The target is the UPF0102 protein FMG_0533, from Bacillota. The site considered here lies along the helix near its N-terminus and the neighbouring strands and loops, a surface of mixed aromatic, aliphatic and charged side chains.

Target sequence: MKMEKNRGKFAEDYACEYLTEKGYEIIDRNYSERIGELDIVCTYENFLVIVEVKARVDDKFGAPSDFVTSGKQDRIRKTTEIYIDKHDLYDYQPRFDVIEIYLDNFKLNHYIDAF

The starting design, a helical minibinder of 94 residues: GLTAEERERAIAFRIVVRLALAGDPSLRERIRRWGRLLAAVVDDKRANFEAFRDIDREVLARLEPLATTERQKRALKVFKRQSGEFLRELEAQL

Co-folded model of the target and the binder:
Amino acid sequence: MKMEKNRGKFAEDYACEYLTEKGYEIIDRNYSERIGELDIVCTYENFLVIVEVKARVDDKFGAPSDFVTSGKQDRIRKTTEIYIDKHDLYDYQPRFDVIEIYLDNFKLNHYIDAF
Amino acid sequence: GLTAEERERAIAFRIVVRLALAGDPSLRERIRRWGRLLAAVVDDKRANFEAFRDIDREVLARLEPLATTERQKRALKVFKRQSGEFLRELEAQL
């Protein structure tokens, strides 16, 4: 349903500004290929950083390990390879982060190199 | 990548949340309730639409006099447009 995308959209907006404040350069959002999707694509120093954003309601639920399944991690890695090929970004080292945002208190956790 | 509008939209939401969180305790509670109702309305539009609309209007009204810098005023304008578009989309799906 498109409504779940809208909750994620506010969370992605929040994450993008956080990343910008921390010195990241946002270069793409919601990049799609047949095999997978990338929420936020940014650069930081020599890293190409792919950020998966998870919007949560209550910090009493969920474990961090449940954010991105191994299958989704594989799809994100493969989609990133395509992105690198298409944009000639071979000089960057890929890095896969997770940002978790709690909508009920706006706490943000940034898990660098999460997978 | 991002267009100037997409970048401005991303910046606006966090600026607005931070402005509300810097406010008095009542306003801080209201922005937290806004976030809870945003999540709830996604789960059940019919049950939560009016509550979310009401808290959104209240938060915007409370923030209007607090936005004193041009950056804050612009962010509030952008956020108001975005939440209005979201509310119209929700209402159309009821």

Every structure and outcome below reflects a computed prediction of the interface, and none comes from an experiment. Each trial applies one or more edits to the working design, meaning the best design so far, and is judged against it. At first this is the starting design, which cannot be placed on the target with confidence.

## Trial 1: R71Y

R71Y, in the binder's fourth helix, gives a predicted loss. A flexible, positive side chain becomes a neutral aromatic one, but neither version has a reliable position on the target, so contacts cannot explain the result. Arg71 stays.

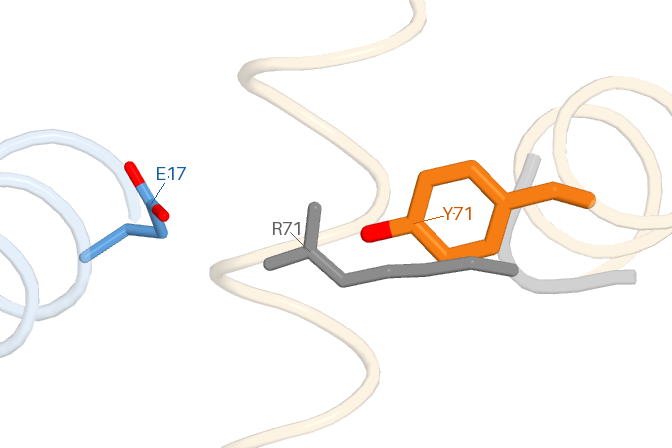
The R71Y edit with target Glu17, showing the old side chain in gray, the new one in orange and the target residue in blue. These views use one predicted model apiece and draw its polar contacts as dashes; the text counts only contacts that most of the models share.

## Trial 2: R14L and W34Y

Pairing R14L in the first helix with W34Y in the second leads to a predicted loss. One edit removes a charge and the other shrinks an aromatic side chain. The binder's placement is uncertain both before and after, and the effects of the two edits cannot be separated. Neither is kept.

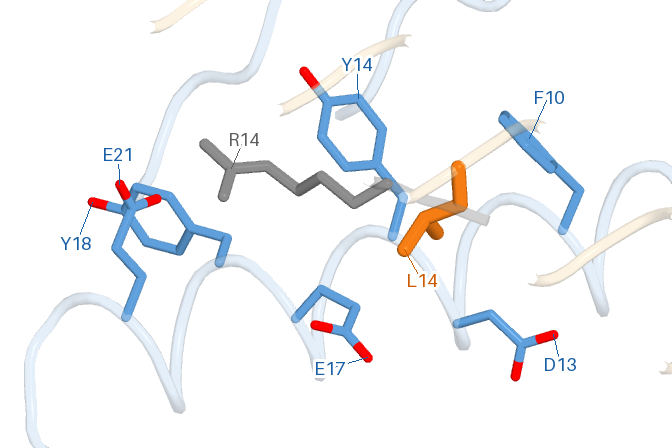
The R14L edit with target Phe10, Asp13, Tyr14, Glu17, Tyr18 and Glu21.

## Trial 3: F13E

F13E, in the first helix, leaves the prediction essentially unchanged. Trading a hydrophobic ring for a carboxylate is chemically drastic, but with no settled interface there may be little for it to disrupt. The working design retains Phe13.

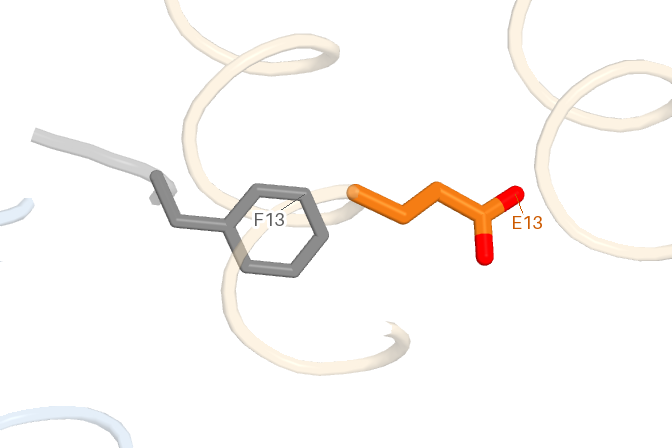
The F13E edit, with the old binder laid onto the new pose and no target residue near enough to draw.

## Trial 4: R9D and R14H

R9D and R14H, both in the first helix, produce a predicted loss. They make the helix considerably less positive, replacing one arginine with a short acid and another with a mostly neutral ring. No dependable binding mode emerges to show why this fares worse, and both arginines remain.

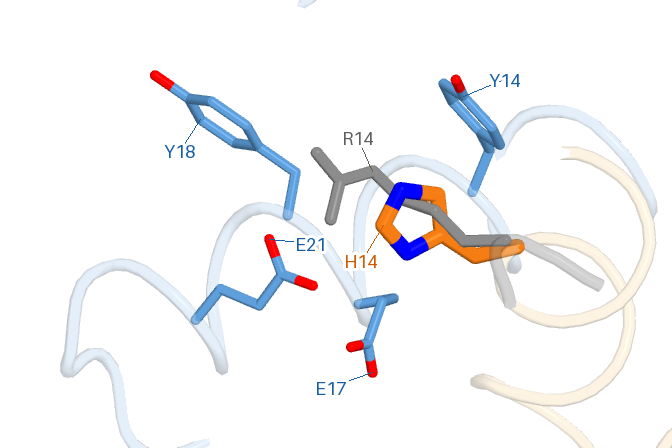
The R14H edit with target Tyr14, Glu17, Tyr18 and Glu21.

## Trial 5: L2F and L38K

With L2F in the binder's N-terminal loop and L38K in its second helix, the result is a predicted loss. The first edit enlarges a hydrophobic side chain, while the second puts a charge in place of one. The complex is still too uncertain to assign the loss to a contact or to either edit, and both are dropped.

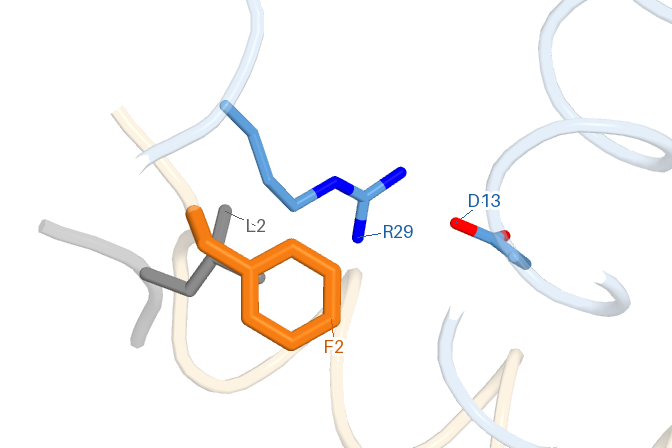
The L2F edit with target Asp13 and Arg29, the old binder laid onto the new pose.

## Trial 6: K45L

K45L, in the third helix, comes out as a predicted loss. Leucine generally suits a helix, though it gives up lysine's charge and favorable interaction with water. Without a trustworthy pose, the cause remains open. Lys45 is retained.

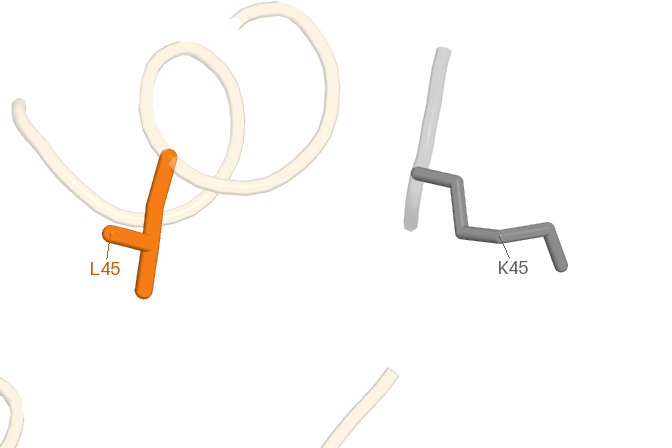
The K45L edit, with the old binder laid onto the new pose and no target residue within drawing range.

## Trial 7: F13I and G35L

F13I in the first helix and G35L in the second together bring a predicted loss. A flat ring becomes a branched aliphatic group, and a position with no side chain acquires a bulky one. Neither design docks convincingly, so there are no contacts to compare. The starting design is still the working design.

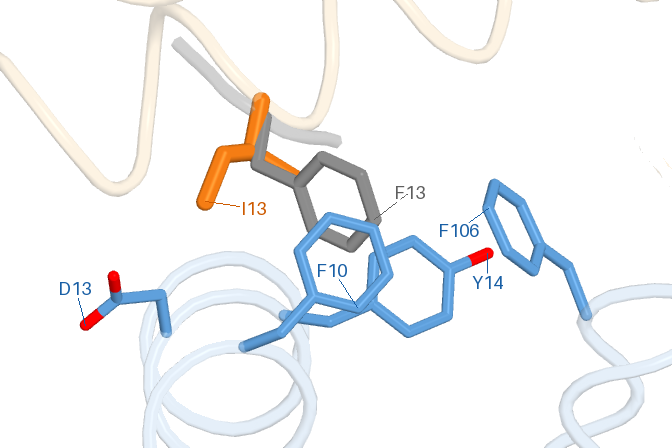
The F13I edit with target Phe10, Asp13, Tyr14 and Phe106.

## Trial 8: I11A and E89A

I11A in the first helix and E89A in the fourth deliver a large predicted gain. The binder now takes up a well-defined position on the target. Its Ala11 only grazes target Glu17, and its Ala89 makes no consistent contact with the target.

These contacts are too slight to explain the gain, which may instead come from what is removed. A bulky Ile11 could keep the helices from approaching the target, and Glu89 could carry an unhelpful charge. Alanine also favors helix formation. The trial does not show which edit matters more, and both enter the working design.

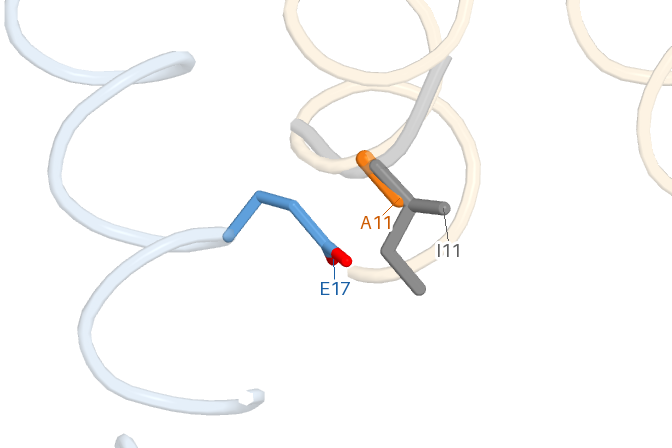
The I11A edit with target Glu17.

## Trial 9: V42A

V42A, in the second helix, causes a large predicted loss. Binder Val42 rests against target Met3 in the working design, whereas the alanine variant no longer has a reliable pose at all. Since this edit stands alone, the effect belongs to position 42. Valine's branched side chain probably supplies packing near the start of the target helix that a lone methyl group cannot. Val42 stays.

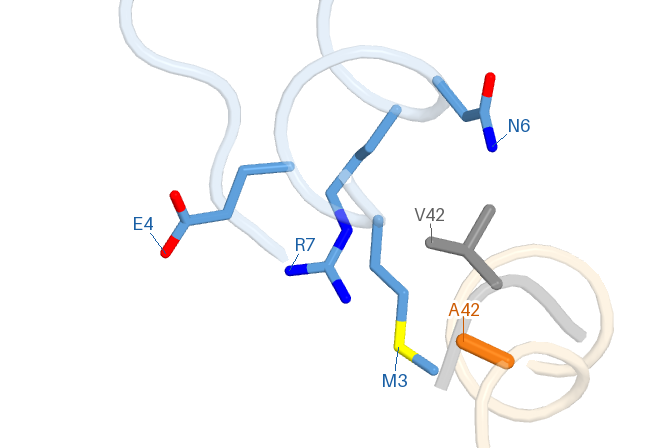
The V42A edit with target Met3, Glu4, Asn6 and Arg7, the variant laid onto the earlier design's pose.

## Trial 10: L2Y

L2Y, in the N-terminal loop, yields a predicted gain. Binder Leu2 lies against target Ile26, Asp28 and Arg29. Tyr2 instead covers target Cys16, Ile26, Ile27 and Arg29, and its backbone forms a hydrogen bond with that of Ile27. The longer, flat side chain appears well suited to spanning the target's helix and adjacent strand.

Other contacts shift too. The backbone of binder Gly1 gains a hydrogen bond to target Asp28, and binder Arg14 gains a hydrogen bond to target Tyr14 and packing against Glu21. Meanwhile binder Phe13 leaves target Phe106, and binder Arg71 loses its salt bridge with target Glu17. The benefit may therefore reflect a wider adjustment of the fit. L2Y is carried forward.

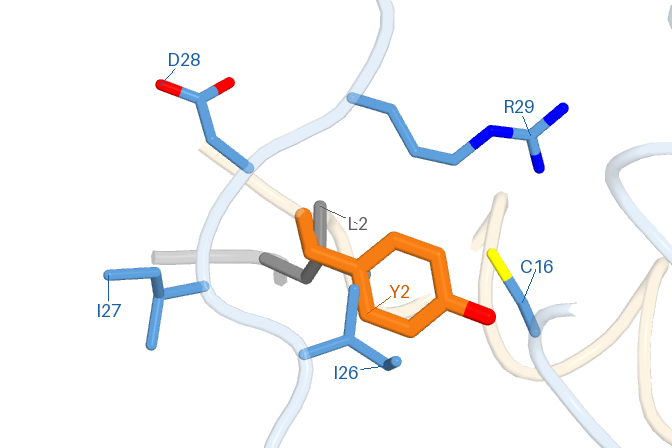
The L2Y edit with target Cys16, Ile26, Ile27, Asp28 and Arg29.

## Trial 11: Y2W and Q93M

Combining Y2W in the N-terminal loop with Q93M in the fourth helix results in a predicted loss. Binder Trp2 still meets target Cys16, Ile26 and Arg29, but lacks tyrosine's packing and backbone hydrogen bond with Ile27. The hydrogen bond from binder Arg14 to target Tyr14 also disappears.

Binder Met93 settles against target Met3, where Gln93 only brushes Met1 and Met3. One reading is that this added packing fails to offset a poorer fit of the larger ring at position 2, though the edits are not tested separately. Neither is adopted.

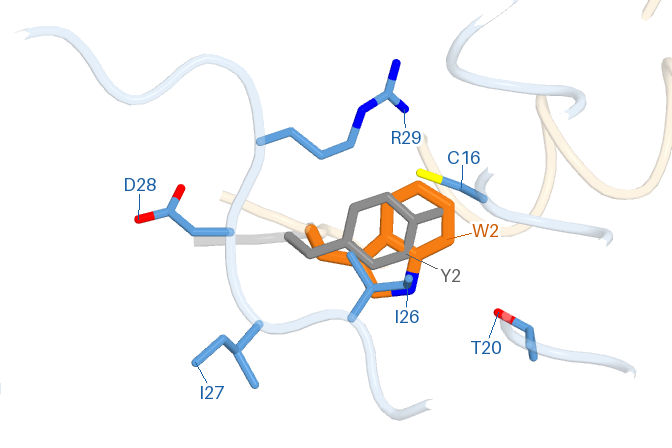
The Y2W edit with target Cys16, Thr20, Ile26, Ile27, Asp28 and Arg29.

## Trial 12: G1H and Y2W

G1H and Y2W, side by side at the N-terminus, give a large predicted loss. Binder His1 preserves glycine's backbone hydrogen bond to target Asp28 and adds nothing new. Trp2 again contacts target Cys16, Ile26 and Arg29 while losing Ile27.

That repeated pattern suggests tryptophan seats the loop less well along the strand. Losing glycine's flexibility might add to the cost, but the contacts do not explain why this loss exceeds the previous one. Gly1 and Tyr2 remain.

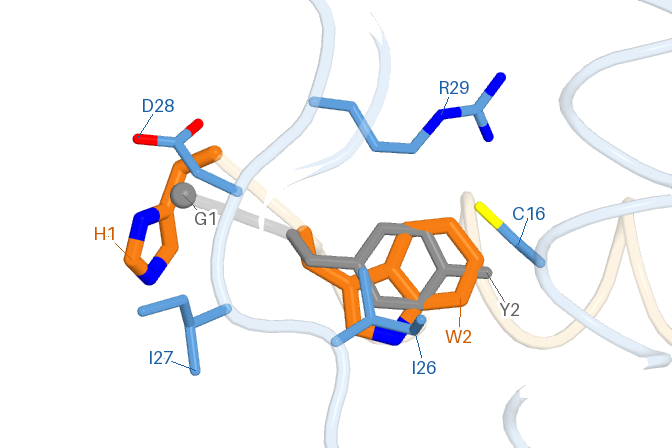
The Y2W and G1H edits with target Cys16, Ile26, Ile27, Asp28 and Arg29.

## Trial 13: A10Y and R18H

The first-helix edits A10Y and R18H end in a large predicted loss. Binder Ala10 sits against target Asp13, and Tyr10 extends this to Cys16 and Glu17, with a hydrogen bond to Thr20. However, the salt bridge from binder Arg18 to target Glu21 is gone, and the shorter His18 makes only glancing contact with target Tyr14.

Elsewhere, binder Phe13 and Phe79 pick up target Phe106 and Phe10, respectively. Binder Gly1 and Arg14 lose their hydrogen bonds to target Asp28 and Tyr14, and binder Tyr2 parts from target Cys16. The new tyrosine may displace the N-terminal loop, the missing salt bridge may be costly, or both. New contacts at an edited residue do not guarantee a better interface, and the pair is discarded.

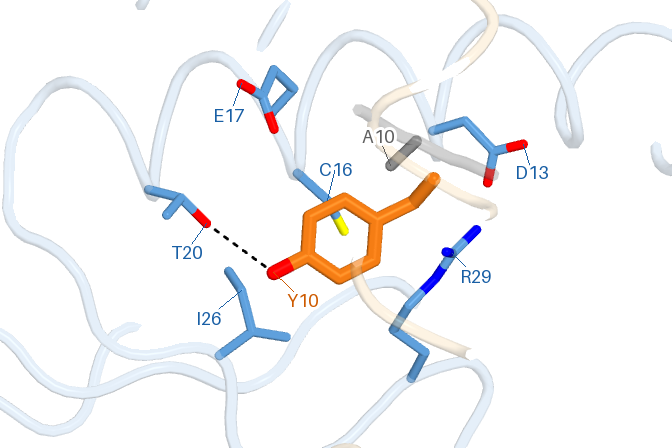
The A10Y edit with target Asp13, Cys16, Glu17, Thr20, Ile26 and Arg29.

## Trial 14: R32I and Q82I

For R32I in the second helix and Q82I in the fourth, the outcome is a large predicted loss. Binder Ile32 touches target Asp104 as the arginine does. Binder Ile82 keeps glutamine's packing against target Phe10, but its hydrocarbon side chain cannot reproduce the hydrogen bond to target Asp13.

Binder Arg9 now lies against that aspartate and forms a salt bridge with it, while binder Asp43 loses its salt bridge to target Arg7. The lost polar contacts are a plausible cause, although neither edit can be singled out. The working design is unchanged.

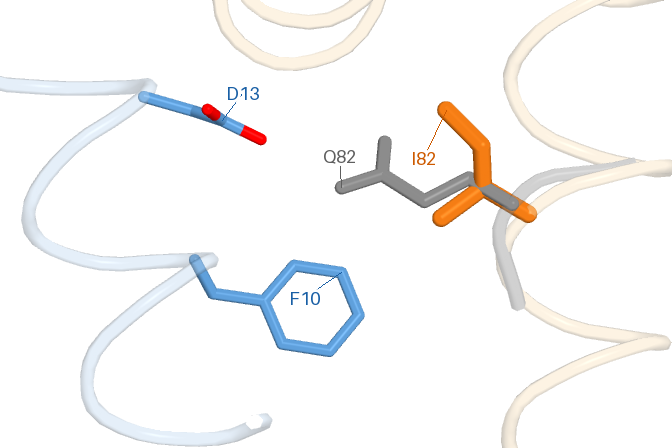
The Q82I edit with target Phe10 and Asp13.

## Trial 15: R14A and R32E

R14A in the first helix and R32E in the second produce a predicted gain. Binder Arg14 runs along target Tyr14, Glu17, Tyr18 and Glu21, with a hydrogen bond to Tyr14 and a salt bridge to Glu21. Ala14 retains only the packing against Tyr14 and Glu17. Binder Glu32 stays beside target Asp104 despite their like charges.

Binder Phe13 also regains target Phe106, while binder Ala39 loses target Val57. These contacts do not readily explain the improvement. A small residue at position 14 might let the first helix sit better, but the charge reversal at position 32 could also contribute. Both edits join the working design.

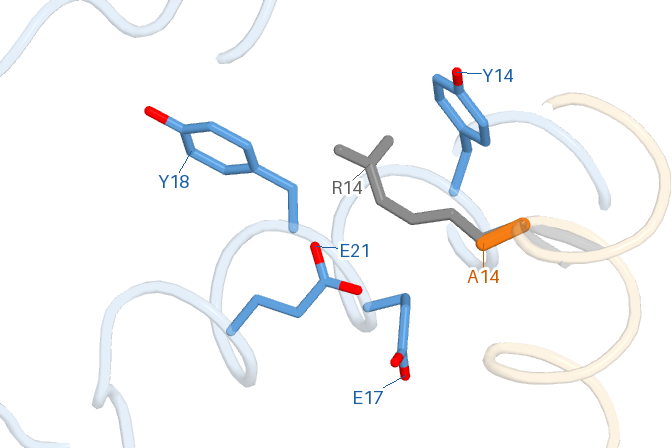
The R14A edit with target Tyr14, Glu17, Tyr18 and Glu21.

## Trial 16: E6M and V17L

E6M and V17L, both in the first helix, register a predicted loss. Binder Glu6 has a marginal contact with target Arg29, and Met6 finds no stable partner. Binder Leu17 meets target Tyr14 and Phe106, just as valine does.

Nearby, binder Phe13 separates from target Phe106 and binder Ala14 from target Tyr14, although binder Ala39 recovers target Val57. The longer leucine may prop the helix away from the aromatic surface, and removing an acid near target Arg29 may matter too. Neither edit is kept.

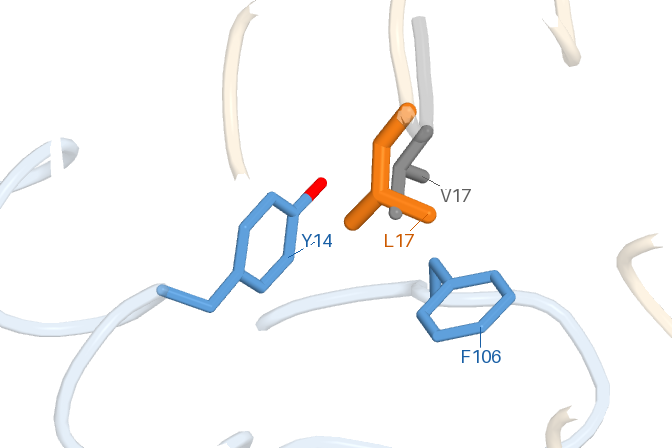
The V17L edit with target Tyr14 and Phe106.

## Trial 17: F13W

F13W, in the first helix, brings a large predicted loss. Binder Phe13 nestles among target Phe10, Tyr14 and Phe106. Trp13 keeps Phe10 but exchanges the other rings for target Asp13.

The disturbance reaches the second helix, where binder Glu32, Trp34 and Leu38 lose contact with target Asp104, Phe106 and Leu103, respectively. The indole seems too large for this aromatic cluster and probably pushes the neighbouring helix off the target. Phe13 stays.

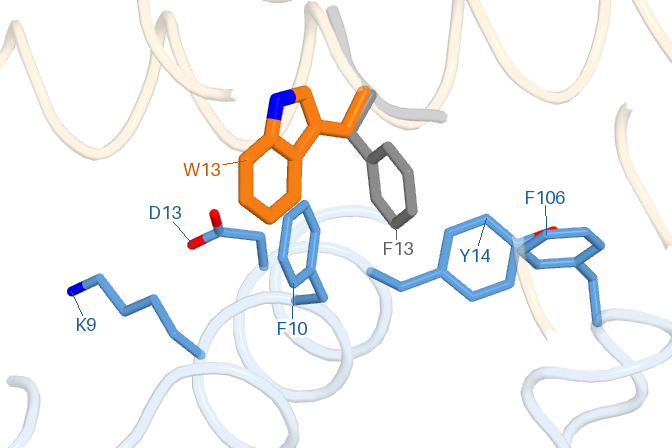
The F13W edit with target Lys9, Phe10, Asp13, Tyr14 and Phe106.

## The final design

The best design overall is the one from trial 15, carrying L2Y, I11A, R14A, R32E and E89A. It represents a large predicted gain over the start and has a confidently modelled interface.

Final sequence: GYTAEERERAAAFAIVVRLALAGDPSLRERIERWGRLLAAVVDDKRANFEAFRDIDREVLARLEPLATTERQKRALKVFKRQSGEFLRALEAQL

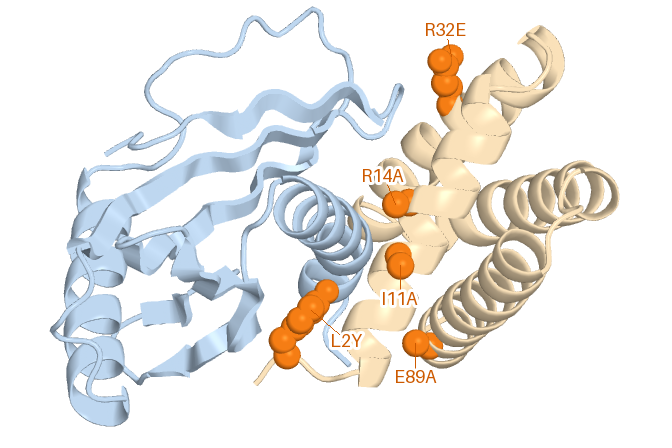
The whole final complex, with the target in pale blue, the binder in pale orange and the side chains that differ from the start as orange spheres.

## What this target wants from a binder

The predictions favor closely fitted hydrophobic packing around target Phe10, Tyr14 and Phe106. Binder Phe13 reaches across this cluster, supported by Val17, Ile31, Trp34, Leu38, Phe79 and Phe86, whose roles rest on modelled contacts more than on isolated edits. Binder position 42, which ends up against target Arg7, favors valine over alanine. Position 2 favors tyrosine, lying against target Cys16, Ile26 and Arg29, although its backbone hydrogen bond to Ile27 is not among the final contacts.

Around this core, the favored design pairs binder Arg18 with target Glu21 and binder Asp43 with target Arg7. Hydrogen bonds link binder Gln82 to target Asp13 and the backbone of binder Gly1 to target Asp28. Alanines occupy binder positions 10, 11 and 14, facing the target helix. Keeping those residues small and those polar partners intact is consistent with the predictions, though the edits that probe them all come in pairs.

The clearest things to avoid are enlarging binder Phe13 to tryptophan and trimming Val42 to alanine. With less certainty, the predictions also disfavor tryptophan at position 2, extra bulk at positions 10 and 17, and replacements at positions 18 and 82 that give up their polar contacts.